Side-chain swaps in a minibinder for acyl-CoA dehydrogenase

The starting design is a 91-residue minibinder that lays two helices against a mostly helical surface of its target, an acyl-CoA dehydrogenase from Pseudomonadota. All structures and binding effects here come from a computer model, and none was measured.

Target sequence: MLGEPGQAFDALRYQQGRAIAAQCAEAVGAMEATCELTLEYLKTRKQFGVAIGSFQVLQHRMVDMRAELDQASSMAILAACVADQPDSAERSRALAAAKYIVTRAGRFIAEQCIQLHGGIGLTDEYLGSHYAKHLVMISHQFGDDDHHLEAFVRLMDAA

Starting design: SLLKRSIKNLIIWLEIMLGAENDEDFKYFLRKLVKAFKNLTMVVKRMGIDSKGLEEVIAEARKALKKPEVSSKEFRKIIDKAIKVAKEMGA

This is the structural model for those sequences.
Amino acid sequence: MLGEPGQAFDALRYQQGRAIAAQCAEAVGAMEATCELTLEYLKTRKQFGVAIGSFQVLQHRMVDMRAELDQASSMAILAACVADQPDSAERSRALAAAKYIVTRAGRFIAEQCIQLHGGIGLTDEYLGSHYAKHLVMISHQFGDDDHHLEAFVRLMDAA
Amino acid sequence: SLLKRSIKNLIIWLEIMLGAENDEDFKYFLRKLVKAFKNLTMVVKRMGIDSKGLEEVIAEARKALKKPEVSSKEFRKIIDKAIKVAKEMGA
Repeated sequence: MLGEPGQAFDALRYQQGRAIAAQCAEAVGAMEATCELTLEYLKTRKQFGVAIGSFQVLQHRMVDMRAELDQASSMAILAACVADQPDSAERSRALAAAKYIVTRAGRFIAEQCIQLHGGIGLTDEYLGSHYAKHLVMISHQFGDDDHHLEAFVRLMDAA
Repeated sequence: SLLKRSIKNLIIWLEIMLGAENDEDFKYFLRKLVKAFKNLTMVVKRMGIDSKGLEEVIAEARKALKKPEVSSKEFRKIIDKAIKVAKEMGA
């Protein structure tokens, strides 16, 4: 059984799919942390007299971020479920879909976090925290280009 | 687990929605609710978990979305039910 070209290749695809599922789960964790930190920041702004109209815009953006997180979480669960299955076209398609959706959600959440912090709202606490590590993970795990990471880090440094 | 964390984040999200104050926001948030509960339904069905409560919330939200306007009372009733269903599922 082992040693036939097709079986060796299938075994490699199986392990790569399990890696994708693990990466999706880790990326979702980073997105969760990002959403939590952003929500805490907005609560602080609300305490300091944010106008109702401004607050409604922030609320919409938080809801949109959580909507993307929800979709990414669902895809990460799907990826975990199919990763335990033998290699197949269906498994490969589900893993590819999960990778795409999780990557898109991560980019959207990171971009919204930057916009909601106004480019100057983040502190050294954010840069030196678990949060910064998770953003780096998102940018590297799914081929998010260094451009998005560098832009986000530059924004943090300017604050 | 991923499912329990997903449900926890969904509950937080639903609680943020309770701060909505105008009809345009009510419909916007209900559309997002329907999508999120459809996603969760897909996941729990694949896992063999009963989805009846989720489907009831979807149906109520869709019925409200067909109206010209959604009252604050109706919106909050639907979100409160969504939170209750999510909490029961995540327990």

On the binder's first helix, Leu2 and Leu3 rest against target Ile77, Arg5 forms a salt bridge with target Glu32, and Trp13 and Met17 cover target Val63. On the second, Tyr28 and Phe29 meet target His60, Lys32 pairs with target Asp64, and Met47 reaches target Cys81.

Each variant is made from the template, the best design so far. Swaps are always in the binder, and target residues are marked as such.

Problem 1. What does Met17Gly do to the starting design? Solution. Predicted affinity is lower, and the template stands. Met17 lies against target Val63, whereas glycine makes no lasting contact. Hydrogen bonds to target Arg66 and Gln59 also disappear. Glycine probably costs both nonpolar packing and helix stability.

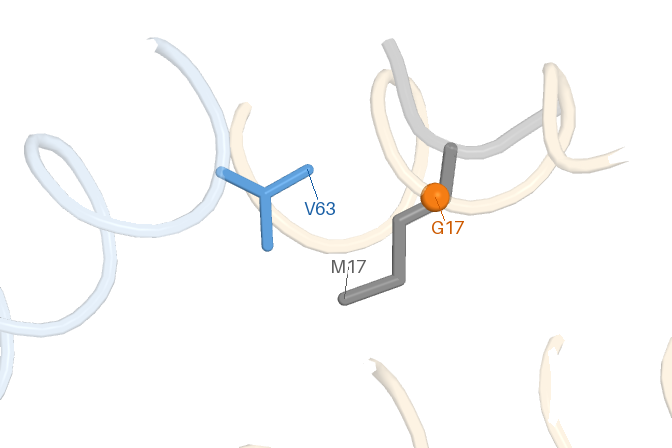
Met17Gly beside target Val63, with the old side chain in gray, the new residue in orange and the target in blue. Each close-up shows one of several predicted models, with close polar atoms joined by dashes; the discussion ignores those that don't recur across predictions.

Problem 2. How do Asn22Arg, Phe29His and Ala36Glu fare together? Solution. The variant is a far poorer predicted binder and is dropped. The model cannot place it reliably, so its contacts are unknown. In the template, Phe29 sits against target Gln59, His60 and Val63, while Ala36 grazes target Asp70. A more polar ring or a new acid near that aspartate could hurt, but no swap can be singled out.

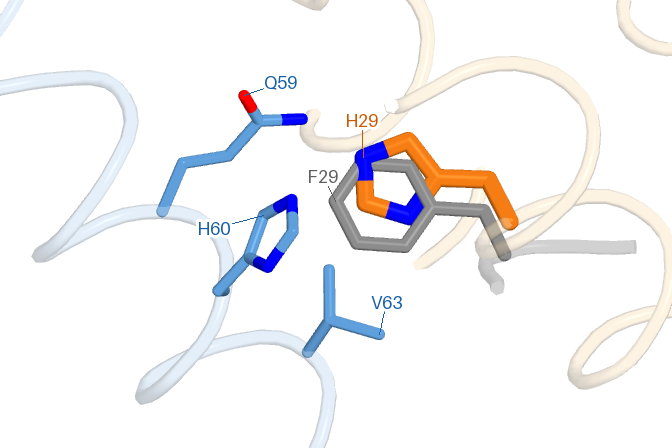
Phe29His with target Gln59, His60 and Val63.

Problem 3. What follows from Leu2Ile? Solution. It is predicted to weaken binding, so the template is unchanged. Leucine touches target Ala25, Ala76 and Ile77, and isoleucine retains only the last. Branching next to the backbone may suit this helical position poorly, though the lost contacts alone need not be the cause.

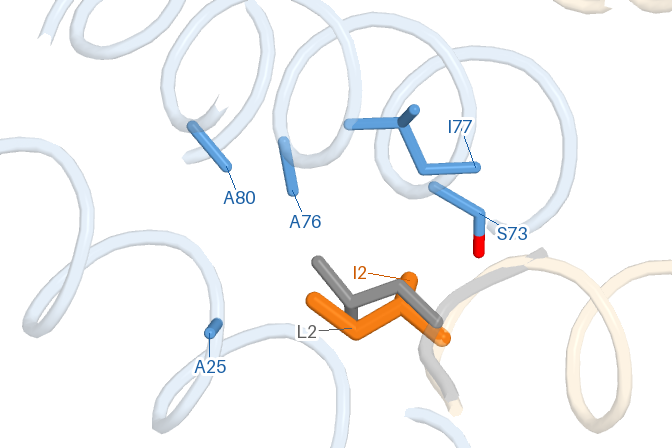
Leu2Ile among target Ala25, Ala76 and Ile77.

Problem 4. What is the effect of combining Leu2Met, Ile12Thr and Met47Leu? Solution. Predicted affinity is higher, and this variant becomes the template. Thr12 settles against target Arg66, which isoleucine only brushed. Met2 keeps just target Ile77, and Leu47 preserves the contact with target Cys81. Elsewhere, packing is added at target Val63 and Ser74, although Lys32 loses its salt bridge and Lys35 nears the similarly charged target Arg104. The added packing may outweigh those costs, but the credit belongs to the three swaps as a set.

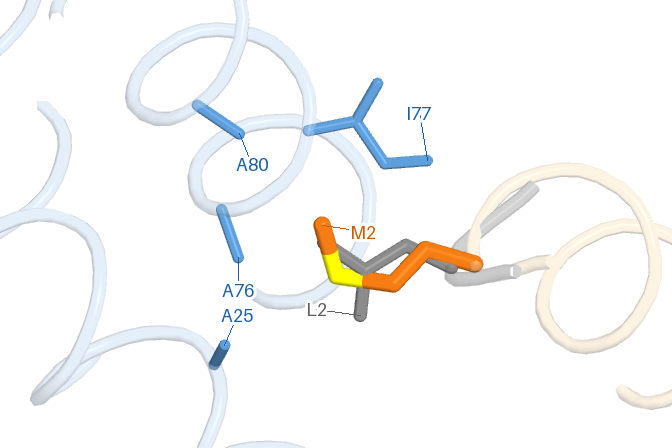
Leu2Met with target Ala25, Ala76, Ile77 and Ala80.

Problem 5. How does the template respond to Asn9Glu, Leu10Phe and Asn22His? Solution. Predicted affinity is much lower, and the swaps are discarded. Asn9 hydrogen-bonds to target Glu32 and Arg66. Glu9 makes a salt bridge with that arginine but also puts negative charge beside that glutamate. Phe10 presses on target Asp70, and His22 loses asparagine's hydrogen bond to target Gln56. Charge repulsion and a ring crowding an acid are plausible causes, neither tested alone.

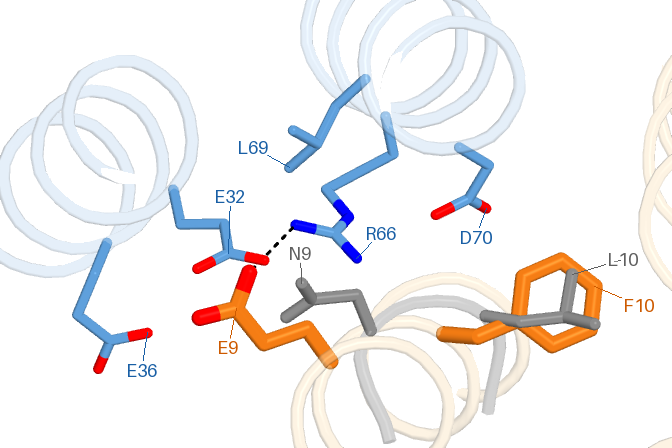
Asn9Glu and Leu10Phe near target Glu32, Arg66, Leu69 and Asp70.

Problem 6. What happens with Ser6Gln? Solution. The swap is predicted to strengthen binding and joins the template. Serine scarcely reaches target Ser73 and Ile77. Glutamine lies against target Ser73 and hydrogen-bonds to target Asp70 and Ser74. Its greater reach into this polar patch probably helps, even though Ile16 and Asn39 each give up some packing.

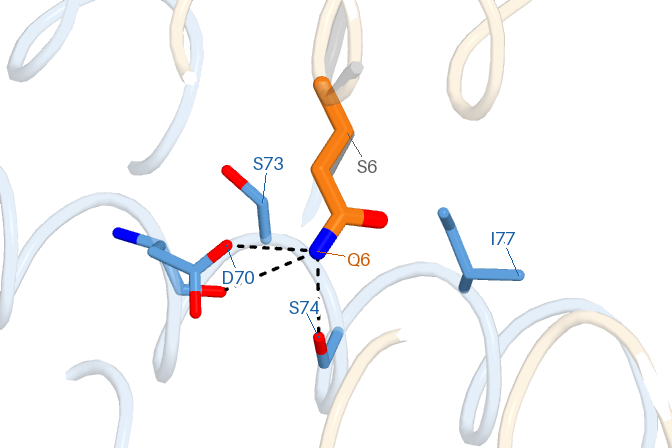
Ser6Gln with target Asp70, Ser73, Ser74 and Ile77.

Problem 7. How does Arg46Leu compare with the template? Solution. Predicted affinity is about the same, so arginine stays. Arg46 leans on target Leu78 and Cys81. Leucine holds only the first, while Met42 picks up target Ser74. Either side chain seems able to offer the target's leucine a nonpolar surface.

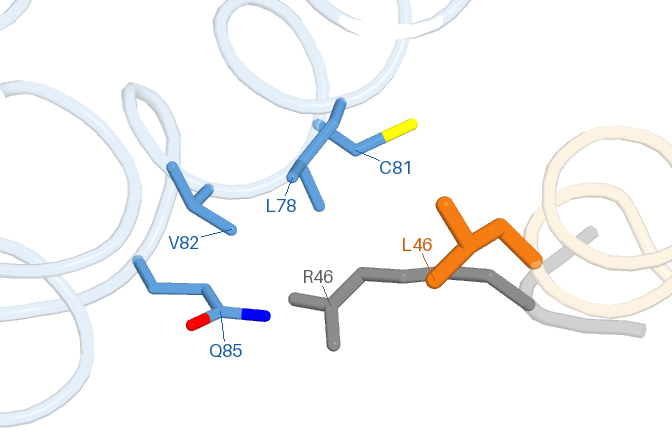
Arg46Leu near target Leu78, Cys81, Val82 and Gln85.

Problem 8. What comes of Glu21Lys? Solution. The variant is a comparable predicted binder and is not kept. This loop residue trades a faint contact with target Gln56 for one with target Ile52. It probably engages the target too little for its charge to matter.

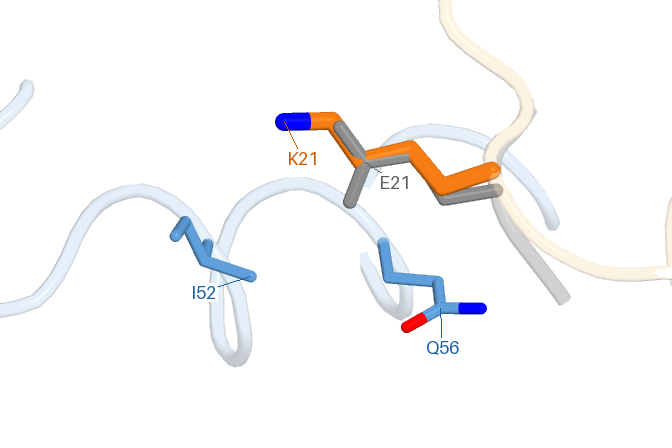
Glu21Lys with target Ile52 and Gln56.

Problem 9. What does Trp13Met do? Solution. It gives a better predicted binder, which becomes the template. Methionine touches target Val63, Arg66 and Ala67, just as tryptophan does. Nearby, Asn9 gains hydrogen bonds and packing with target Arg66 while releasing target Glu32, and Ile16 loses its backbone hydrogen bond to target Gln59. A slimmer, flexible side chain may cover the same patch while letting its neighbours settle more favorably.

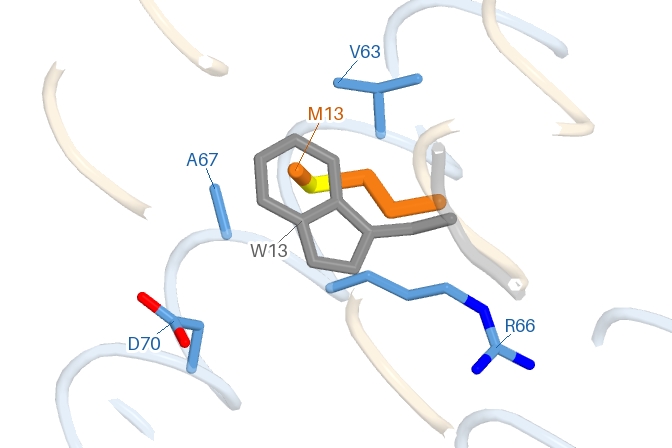
Trp13Met against target Val63, Arg66, Ala67 and Asp70.

Problem 10. How does Glu21Tyr fare? Solution. Predicted affinity hardly moves, and the template stands. Tyrosine rests on target Gln56, which glutamate only skims, but Tyr28 loses its packing against target Asp64. The changes may cancel, or this loop contact may be worth little.

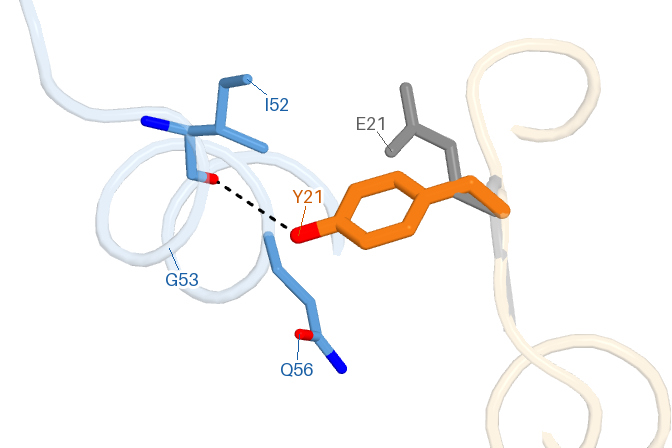
Glu21Tyr near target Ile52, Gly53 and Gln56.

Problem 11. What is the result of Ala20Thr? Solution. Predicted binding is essentially unchanged, and alanine is retained. Both loop residues make only glancing contact with target Gln59. Asp25 lets go of target His60, which suggests that this interaction is dispensable.

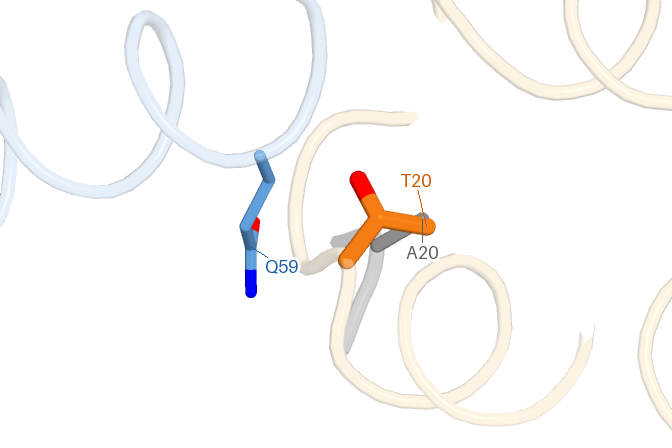
Ala20Thr beside target Gln59.

Problem 12. What do Leu3Thr, Gln6Ala and Asp25Asn do together? Solution. They leave predicted affinity about level and are not adopted. Position 3 remains at the fringe of target Ile77, Ala6 lacks glutamine's hydrogen bonds, and Asn25 largely withdraws from target His60. Meanwhile, Ile16 gains target Leu39, and the backbones of Gly19 and Glu21 hydrogen-bond to target Gln56. These gains may offset the losses, so the result does not show that Gln6 contributes nothing.

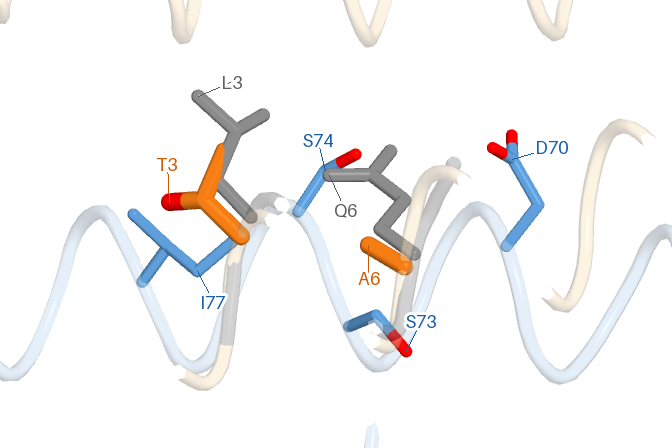
Gln6Ala and Leu3Thr with target Asp70, Ser73, Ser74 and Ile77.

Problem 13. What follows from Tyr28Arg? Solution. The variant is a similar predicted binder, so tyrosine stays. Both residues lie against target His60, and a salt bridge replaces the hydrogen bond to target Asp64. The two ways of pairing with this acid appear roughly equivalent.

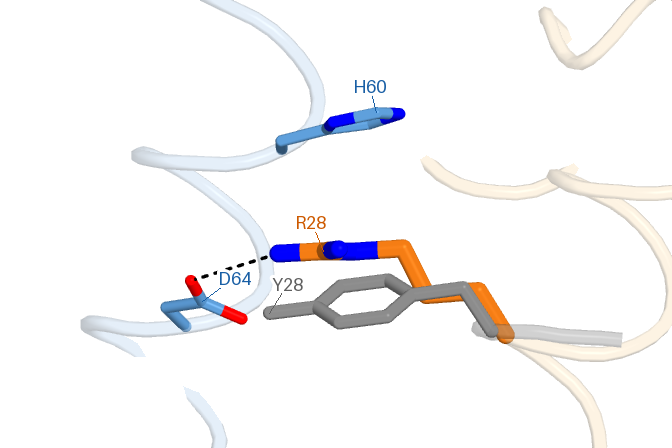
Tyr28Arg with target His60 and Asp64.

Problem 14. How does Lys35Tyr affect the design? Solution. Predicted affinity holds steady, and the swap is left out. Lysine hardly meets target Gln71, whereas tyrosine both rests on it and hydrogen-bonds to it. The contacts do not explain why no gain follows.

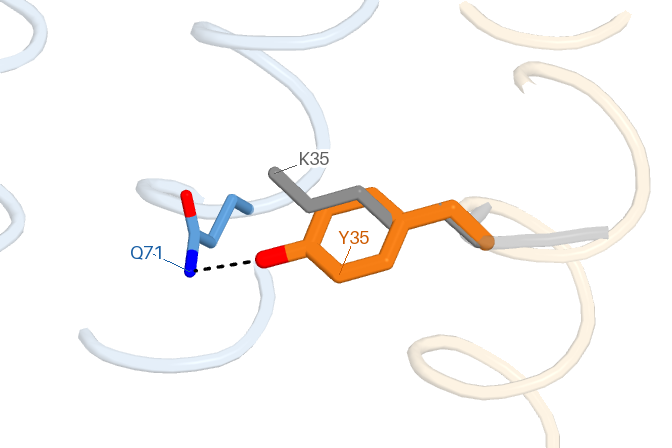
Lys35Tyr beside target Gln71.

Problem 15. What happens when Gln6Met, Asn9Gln and Ala20Leu are combined? Solution. There is no clear change in predicted affinity, and the template stays. Met6 exchanges hydrogen bonds for packing across target Ser73, Ser74 and Ile77. Gln9 keeps a hydrogen bond to target Arg66 and adds one to target Glu36, while Leu20 covers target Gln56 and Gln59. Losses elsewhere, at target Gln59, Met62 and Val63, may balance these additions, but the separate effects are unknown.

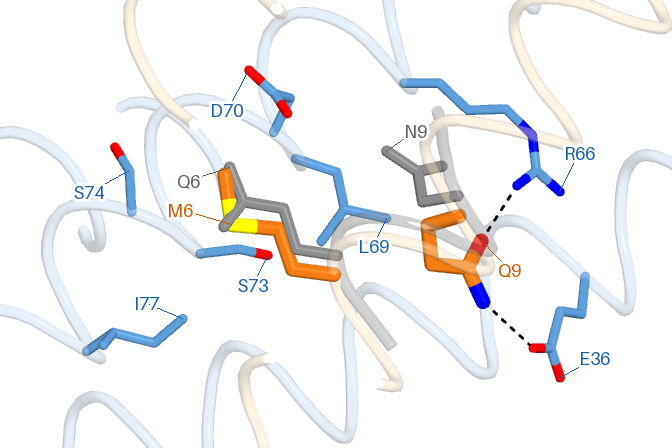
Asn9Gln and Gln6Met among target Glu36, Arg66, Leu69, Asp70, Ser73, Ser74 and Ile77.

The best design overall is variant 9, which carries Leu2Met, Ser6Gln, Ile12Thr, Trp13Met and Met47Leu. Its predicted affinity is far higher than that of the starting design, and its interface is modelled with confidence.

Final design: SMLKRQIKNLITMLEIMLGAENDEDFKYFLRKLVKAFKNLTMVVKRLGIDSKGLEEVIAEARKALKKPEVSSKEFRKIIDKAIKVAKEMGA

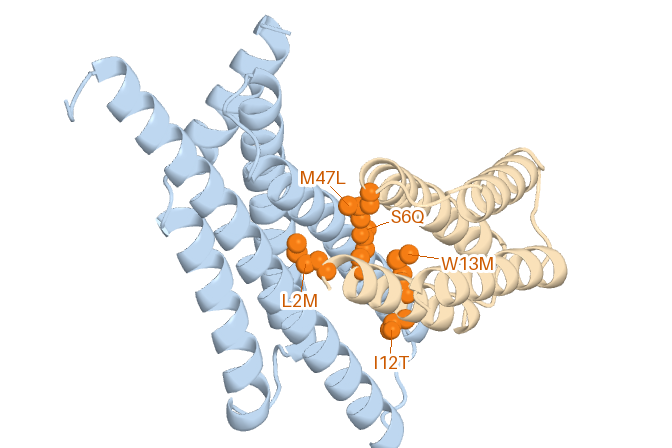
The final complex, with the target in pale blue, the binder in pale orange and the side chains that differ from the start as orange spheres.

The predictions favor a binder that covers two nonpolar patches. Around target Val63, they favor methionine over tryptophan at position 13, supported by Ile16, Met17 and Phe29. Around target Ile77, the best design uses Met2 and Val43, although Met2, like Thr12 and Leu47, is supported only as part of a set.

Between these patches, the predictions favor neutral polar side chains: Gln6 reaches target Asp70 and Ser74, and Asn9 engages target Arg66. Arg5 and Lys32 supply positive partners for target Glu32 and Asp64. Positions 20, 21, 28, 35 and 46 accept the swaps tried without predicted gain.

The predictions disfavor glycine at position 17 and isoleucine at position 2. Less certainly, because these swaps came in groups, they also argue against acids at positions 9 and 36 near the target's own acids, a bulky ring at position 10, and a polar replacement for Phe29.